# Design review: a nanobody against an archaeal PqqD family protein

The starting design was a 118-residue nanobody (VHH), set against a largely helical site on an archaeal PqqD family protein.

Target sequence: MELEKLYKKGNVARAEDGSLLLVNDDKVAYSVNEVVIMIWDVCNGISFKELVNVIASSSGEDTAQLKPALEGLINEMVEAKLIEIR

Starting nanobody: EVQLVESGGGLVQPGGSLRLSCTASGMTFTLSTMGWYRQAPGNQRELAATIFFTDSPRYADSVKGRFTISRDKNTVYLQMNSLKPEDTAVYYCHLEAILGLTRPQSYWGQGTQVTVSS

Predicted structure:
């Protein structure tokens, strides 16, 4: 997983009430927070290790604490077909 | 139990300054947004300032240039300068944690009163 590359899939949309959505290629929509979209958008052919480093450098947060949170989120995005591992 | 504890409100004259602080406890907040909302009498609660875990602040137009939000891990600060009577409101600390893809969770403080009056 850490050496494999992450590719964002799907598109951003807005619901009628203004809430943010990520819509996968199967047209399944997920209601998401803006933070989730920021993380998804960075996944453009980078490894998980590179993702952790990019987020850590942007936030000043400790990579040891950040890593489990990002791994959980990325796994959910893979299950939702919003991220593809190649 | 997640708790947000605010401090720093009070009575100040127009043109004065106040610094609000809010400390969150009860969980790790690594993928979160913290901020301040305010509610004046008769109005709905509105965003004053927010800061992402990426240290990207956002401000309501009515406070830009006068308020500065900053964050140190689980503590968020709001420096309020050049205060006006229209800034009078209860200010609420807000934290939104990302628990999963579709699982944001909001937490709110009890509020601290800011009164700007002669």
């Amino acid at each position: 997983m850490e050496l494999e590359k992450l590719y964002k899939k799907g598109n951003v949309a807005r619901a009628e009430d203004g809430s943010l959505l990520l819509v996968n290629d199967d047209k399944v929509a997920y209601s998401v927070n803006e933070v989730v979209i920021m993380i998804w958008d960075v996944c453009n052919g980078i490894s998980f290790k590179e993702l952790v480093n990019v987020i850590a450098s942007s936030s000043g947060e400790d990579t040891a604490q950040l890593k489990p949170a990002l791994e959980g989120l990325i796994n959910e995005m893979v299950e939702a077909k919003l991220i593809e591992i190649r | 139990e997640v708790q947000l504890v605010e401090s720093g409100g009070g009575l100040v004259q127009p043109g004065g300054s106040l610094r609000l602080s809010c400390t969150a406890s009860g969980m790790t907040f690594t993928l979160s947004t913290m901020g301040w909302y305010r509610q004046a009498p008769g109005n709905q609660r509105e965003l004053a300032a927010t800061i992402f875990f990426t240290d990207s602040p956002r401000y309501a137009d009515s406070v830009k240039g006068r308020f500065t939000i900053s964050r140190d891990k689980n503590t968020v600060y709001l420096q309020m300068n050049s205060l006006k009577p229209e800034d009078t409101a209860v200010y609420y600390c807000h934290l939104e944690a990302i628990l999963g893809l579709t699982r944001p969770q909001s937490y709110w403080g009890q509020g601290t009163q800011v009164t700007v009056s002669s």

Residues are numbered sequentially along each chain, not by an antibody scheme. All structures and binding changes were computed from modelled interfaces, not measured.

In CDR1, L31 packed against target I39, A69 and L70. CDR2 covered target V35, M38 and I55, and its R58 formed a salt bridge with target E34. In CDR3, L101 lay against target Y30, V32, E76 and L82, while R103 paired with target E76. Each candidate was built on the best design so far, called the template, and compared with it.

## 1. F52Y

F52 in CDR2 packed against target E34 and M38. Following F52Y, the complex showed essentially unchanged predicted binding. Tyrosine hydrogen-bonded to target E34 and contacted V35 and M38, but the new bond may only have repaid the cost of taking polar groups out of water. The template kept F52.

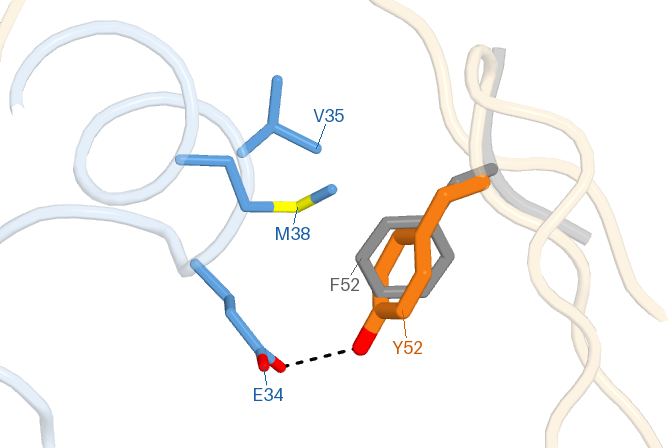
F52Y beside target E34, V35 and M38, with the old side chain gray, the new one orange and target residues blue. Only one of the repeated predictions is pictured each time, with dashes for its possible hydrogen bonds; the text counts only contacts that most of the models share.

## 2. I98P

I98 in CDR3 rested on target N33 and V35. Following I98P, the complex was predicted to be less stable. Proline touched target V35 and L73, and CDR1 gained contacts, but its rigid backbone may have suited the loop poorly. I98 stayed.

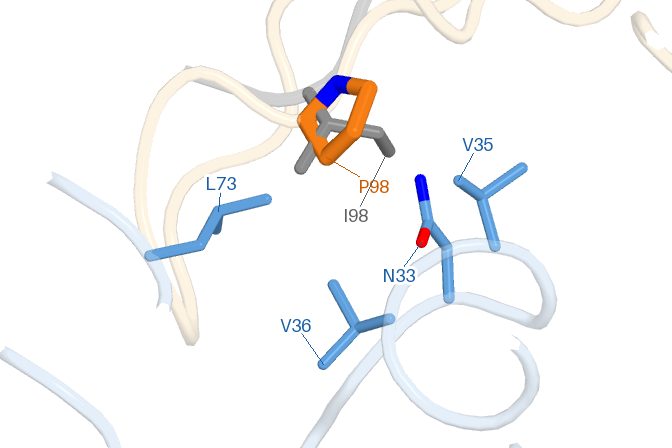
I98P with target N33, V35, V36 and L73.

## 3. T30I and R58K

T30 in CDR1 touched target E61, and R58 paired with target E34. The T30I/R58K variant was expected to roughly keep the template's affinity. Isoleucine extended to target Q65 and L66, while lysine preserved the positive charge and salt bridge. Neither change was kept.

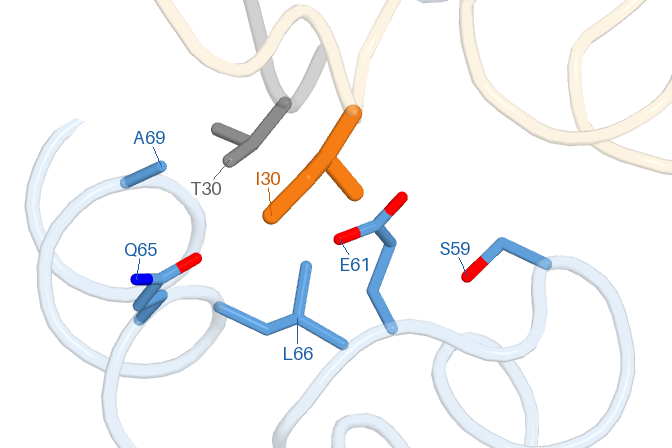
T30I with target S59, E61, Q65, L66 and A69.

## 4. E96F

E96 in CDR3 hydrogen-bonded to target N33. E96F made the nanobody bind far worse in the model, which found no reliable docked arrangement. Phenylalanine cannot supply that bond, and its bulk may have added to the disruption. E96 remained.

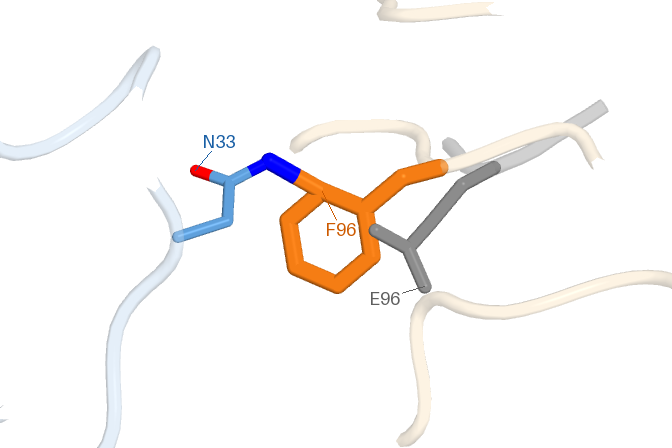
E96F beside target N33.

## 5. T30D and L99D

T30 touched target E61, whereas L99 in CDR3 had no consistent partner. Following T30D and L99D, predicted binding was severely impaired and the nanobody's placement became uncertain. Repulsion between D30 and target E61 was plausible, but the two changes could not be separated. Both were dropped.

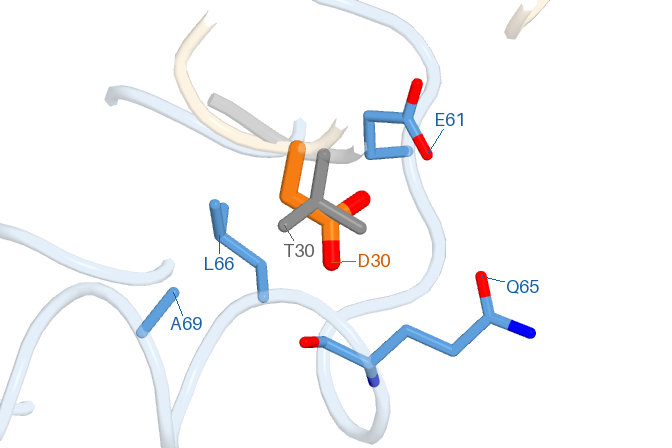
T30D with target E61, Q65, L66 and A69.

## 6. F53S and T102S

F53 in CDR2 packed on target V35 and I55, and T102 in CDR3 on target Y30. With serine at both positions, the modelled complex was less stable. S53 contacted target S59 and hydrogen-bonded to E61, while S102 only grazed target S31 and E76. Lost nonpolar packing at either site probably outweighed the new bond, and the template stood.

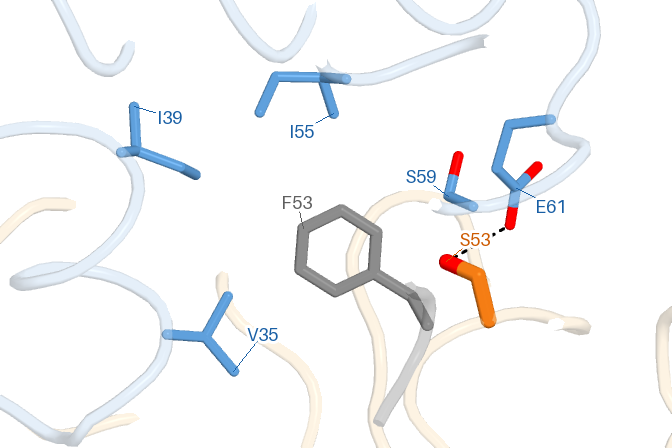
F53S with target V35, I39, I55, S59 and E61.

## 7. I98V

I98 still lay against target N33 and V35. The I98V variant was predicted to gain affinity and became the template. Valine packed on target V35, V36 and L73, although E96 lost its bond to target N33. A shorter branched side chain may have fitted this nonpolar patch without proline's backbone constraint.

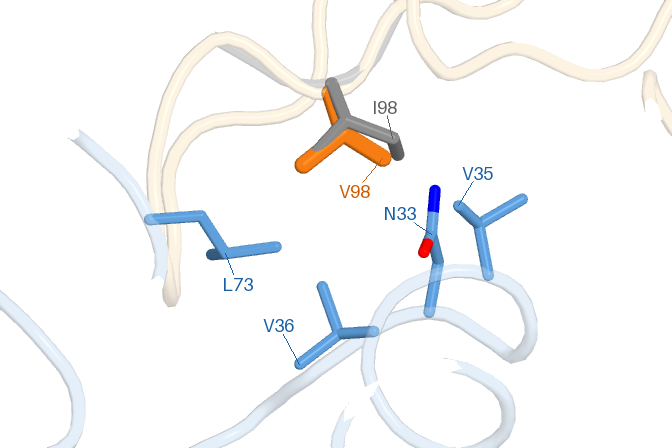
I98V with target N33, V35, V36 and L73.

## 8. T30I

In the new template, T30 had no persistent target contact. T30I left the nanobody binding about as well as before in the model. Isoleucine reached target E61, Q65 and L66, a partly polar surface that perhaps offered little reward for covering it. The change was not adopted.

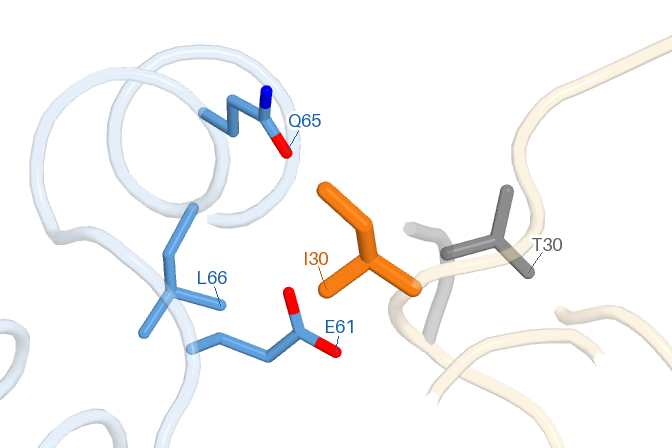
T30I with target E61, Q65 and L66.

## 9. F52L

F52 sat on target E34 and M38. Following F52L, the complex showed improved predicted binding, and this candidate became the template. Leucine kept both partners and added target V35. Binder F53 also gained target M38, R58 packed against target E34, and F29 reached target Q65. Since tyrosine had also touched V35, the benefit more likely came from a smaller side chain letting its neighbours settle.

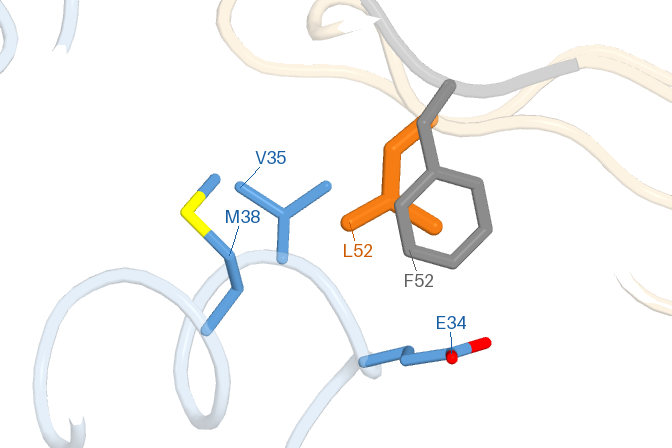
F52L with target E34, V35 and M38.

## 10. E96S

In this template, E96 again hydrogen-bonded to target N33. Following E96S, the complex was computed to be much less stable. Serine hardly reached target N33, and binder F29 lost target E61, Q65 and L66. Polarity alone seemed insufficient without glutamate's length or charge, so E96 was retained.

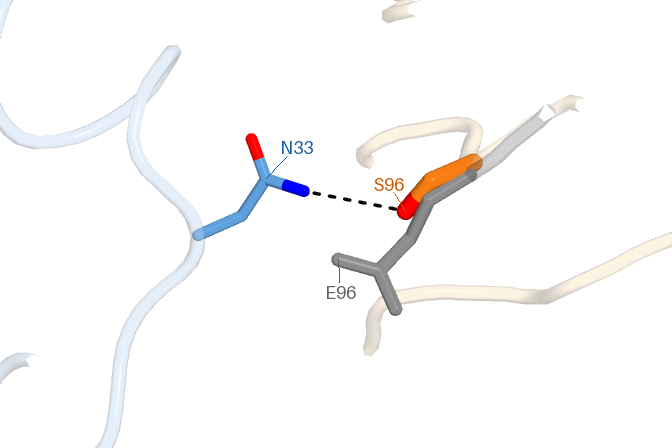
E96S beside target N33.

## 11. S32T and V98S

S32 in CDR1 brushed target V35, and V98 now packed on target N33 and V35. The S32T/V98S variant was predicted to lose much affinity. T32 held no steady contact, S98 only skimmed target N33 and V36, and binder F29 lost its packing. Removing nonpolar surface at position 98 was a likely cause, though S32T may have contributed. Neither was carried forward.

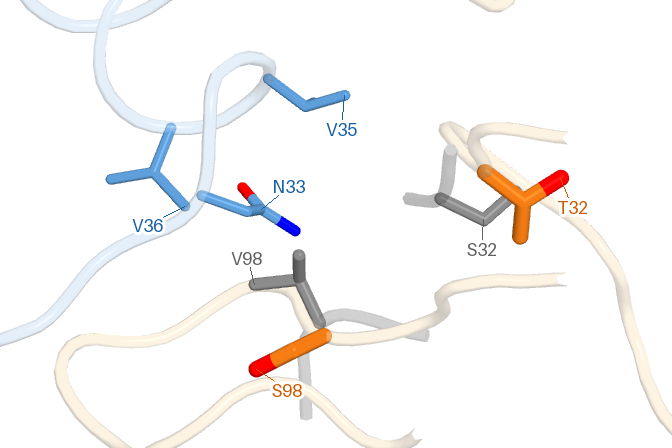
V98S and S32T with target N33, V35 and V36.

## 12. T30I

T30 still lacked a regular partner, while neighbouring F29 covered target E61, Q65 and L66. On this template, T30I made no appreciable difference to modelled binding. I30 took over those same target residues as F29 lost them, suggesting an even exchange. The template kept T30.

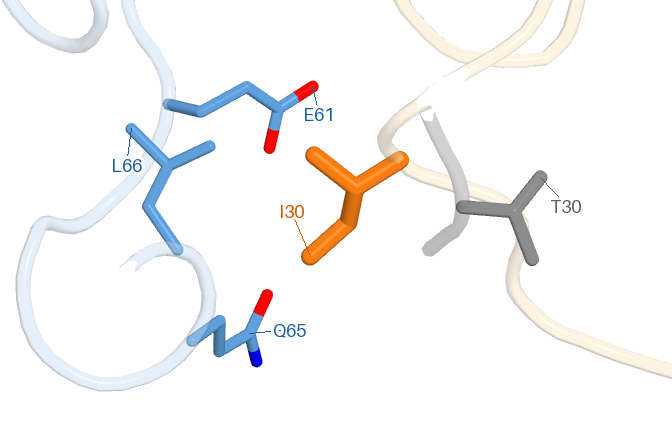
T30I with target E61, Q65 and L66.

## 13. T30I and P104S

Neither T30 nor P104 in CDR3 was in steady contact with the target. Following T30I and P104S, predicted binding improved, and both entered the template. I30 again replaced F29 against target E61, Q65 and L66, while S104 found no lasting partner. Because T30I alone had been neutral, the gain pointed to P104S, by itself or in combination. The contacts did not explain it, though removing proline may have relaxed CDR3.

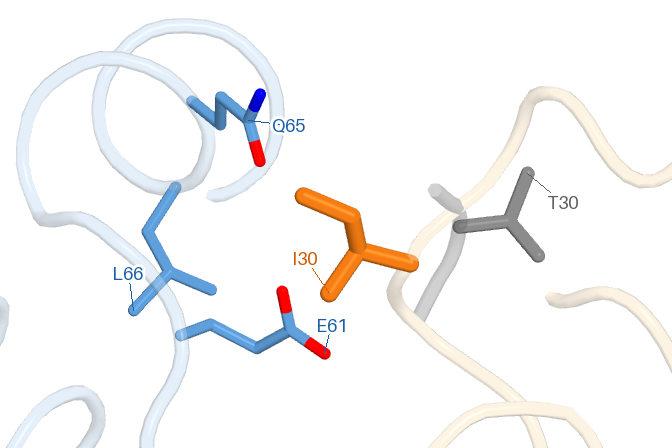
T30I with target E61, Q65 and L66.

## 14. E96S and L101D

E96 bonded to target N33. L101 packed among target Y30, V32, E76, M77 and L82, with a backbone hydrogen bond to E76. Following E96S and L101D, the predicted complex was far less stable and had no dependable arrangement. A negative charge in a mostly nonpolar pocket beside target E76 was probably costly, but E96S alone had already done heavy damage. Both were discarded.

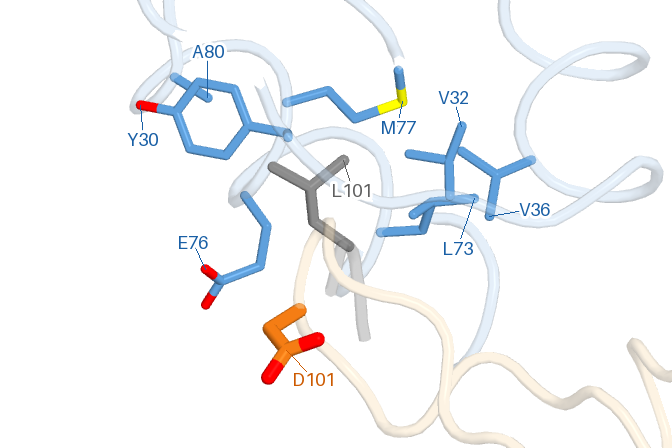
L101D with target Y30, V32, V36, L73, E76, M77 and A80.

## 15. F53Y

F53 by now contacted target V35, M38, I55 and S59. The F53Y variant was expected to lose affinity. Tyrosine kept target M38 and S59 but lost V35 and I55, as though its hydroxyl had pushed the ring off those nonpolar residues. F53 stayed.

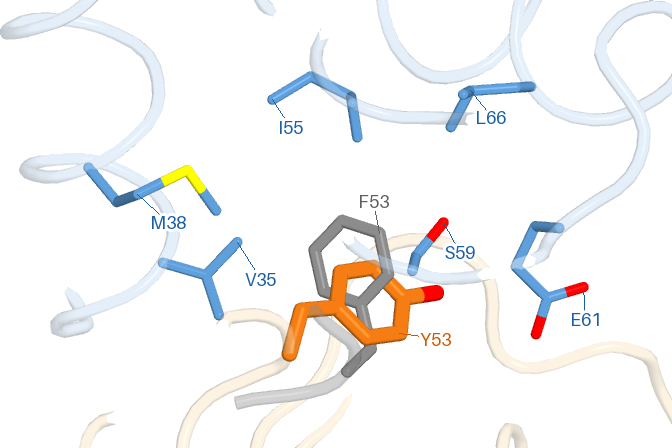
F53Y with target V35, M38, I55, S59, E61 and L66.

## 16. T33H

T33 in CDR1 packed against target E34. T33H made the nanobody a worse binder in the prediction. Histidine hydrogen-bonded to target N33, but E96 lost its own bond there, and L52 lost target V35 and M38. The larger side chain apparently disturbed more useful contacts, so T33 remained.

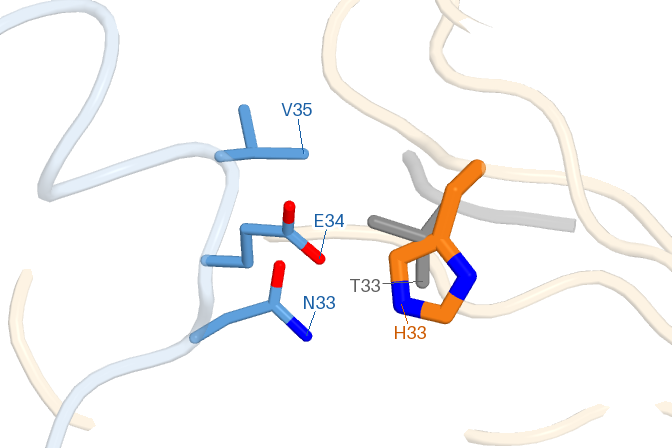
T33H with target N33, E34 and V35.

## 17. T54S

T54 in CDR2 rested on target M38 and S58. Following T54S, the complex showed impaired predicted binding. Serine scarcely touched either residue, and binder L31 lost target I39. Threonine's methyl group probably supplied the packing, and T54 was kept.

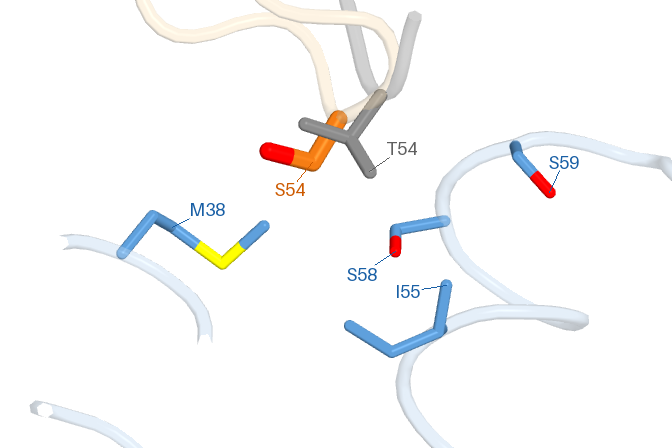
T54S with target M38, I55, S58 and S59.

## The final design

The best design was candidate 13, carrying T30I, F52L, I98V and P104S. It was predicted to bind far better than the start, with a confidently modelled interface.

Final nanobody: EVQLVESGGGLVQPGGSLRLSCTASGMTFILSTMGWYRQAPGNQRELAATILFTDSPRYADSVKGRFTISRDKNTVYLQMNSLKPEDTAVYYCHLEAVLGLTRSQSYWGQGTQVTVSS

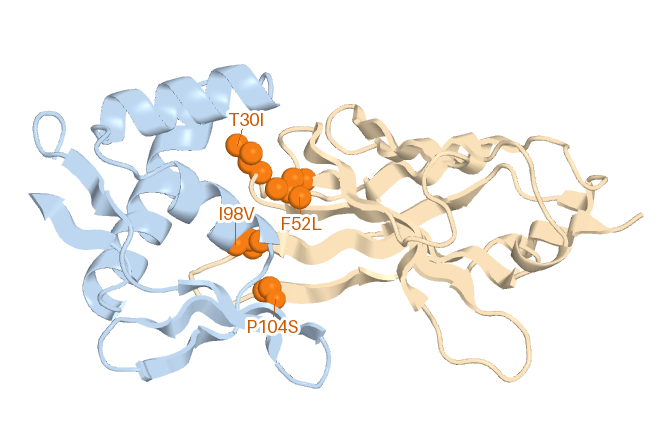
The final complex, with the target pale blue, the binder pale orange and side chains that differ from the start as orange spheres.

## What this target wants from a binder

The predictions favored well-fitted nonpolar side chains around target V35 and M38: leucine over an aromatic at binder position 52, phenylalanine at 53, threonine at 54 and valine at 98. On either side, binder L31 covered target I39, A69 and L70, and binder L101 filled the pocket by target Y30, V32, M77 and L82. Binder I30 was favored only alongside S104.

Among polar contacts, the predictions most clearly favored glutamate at binder position 96, facing target N33. The final model also held a hydrogen bond from binder T50 to target E34, and salt bridges from binder R58, K73 and R103 to target E34, E61 and E76 respectively.

They disfavored phenylalanine or serine at 96, proline at 98, tyrosine at 53, histidine at 33 and serine at 54. Serine at 53 or 98 and aspartate at 30 or 101 also looked unfavorable, though each was tried only with another change. Across these candidates, a new hydrogen bond did not make up for lost nonpolar packing.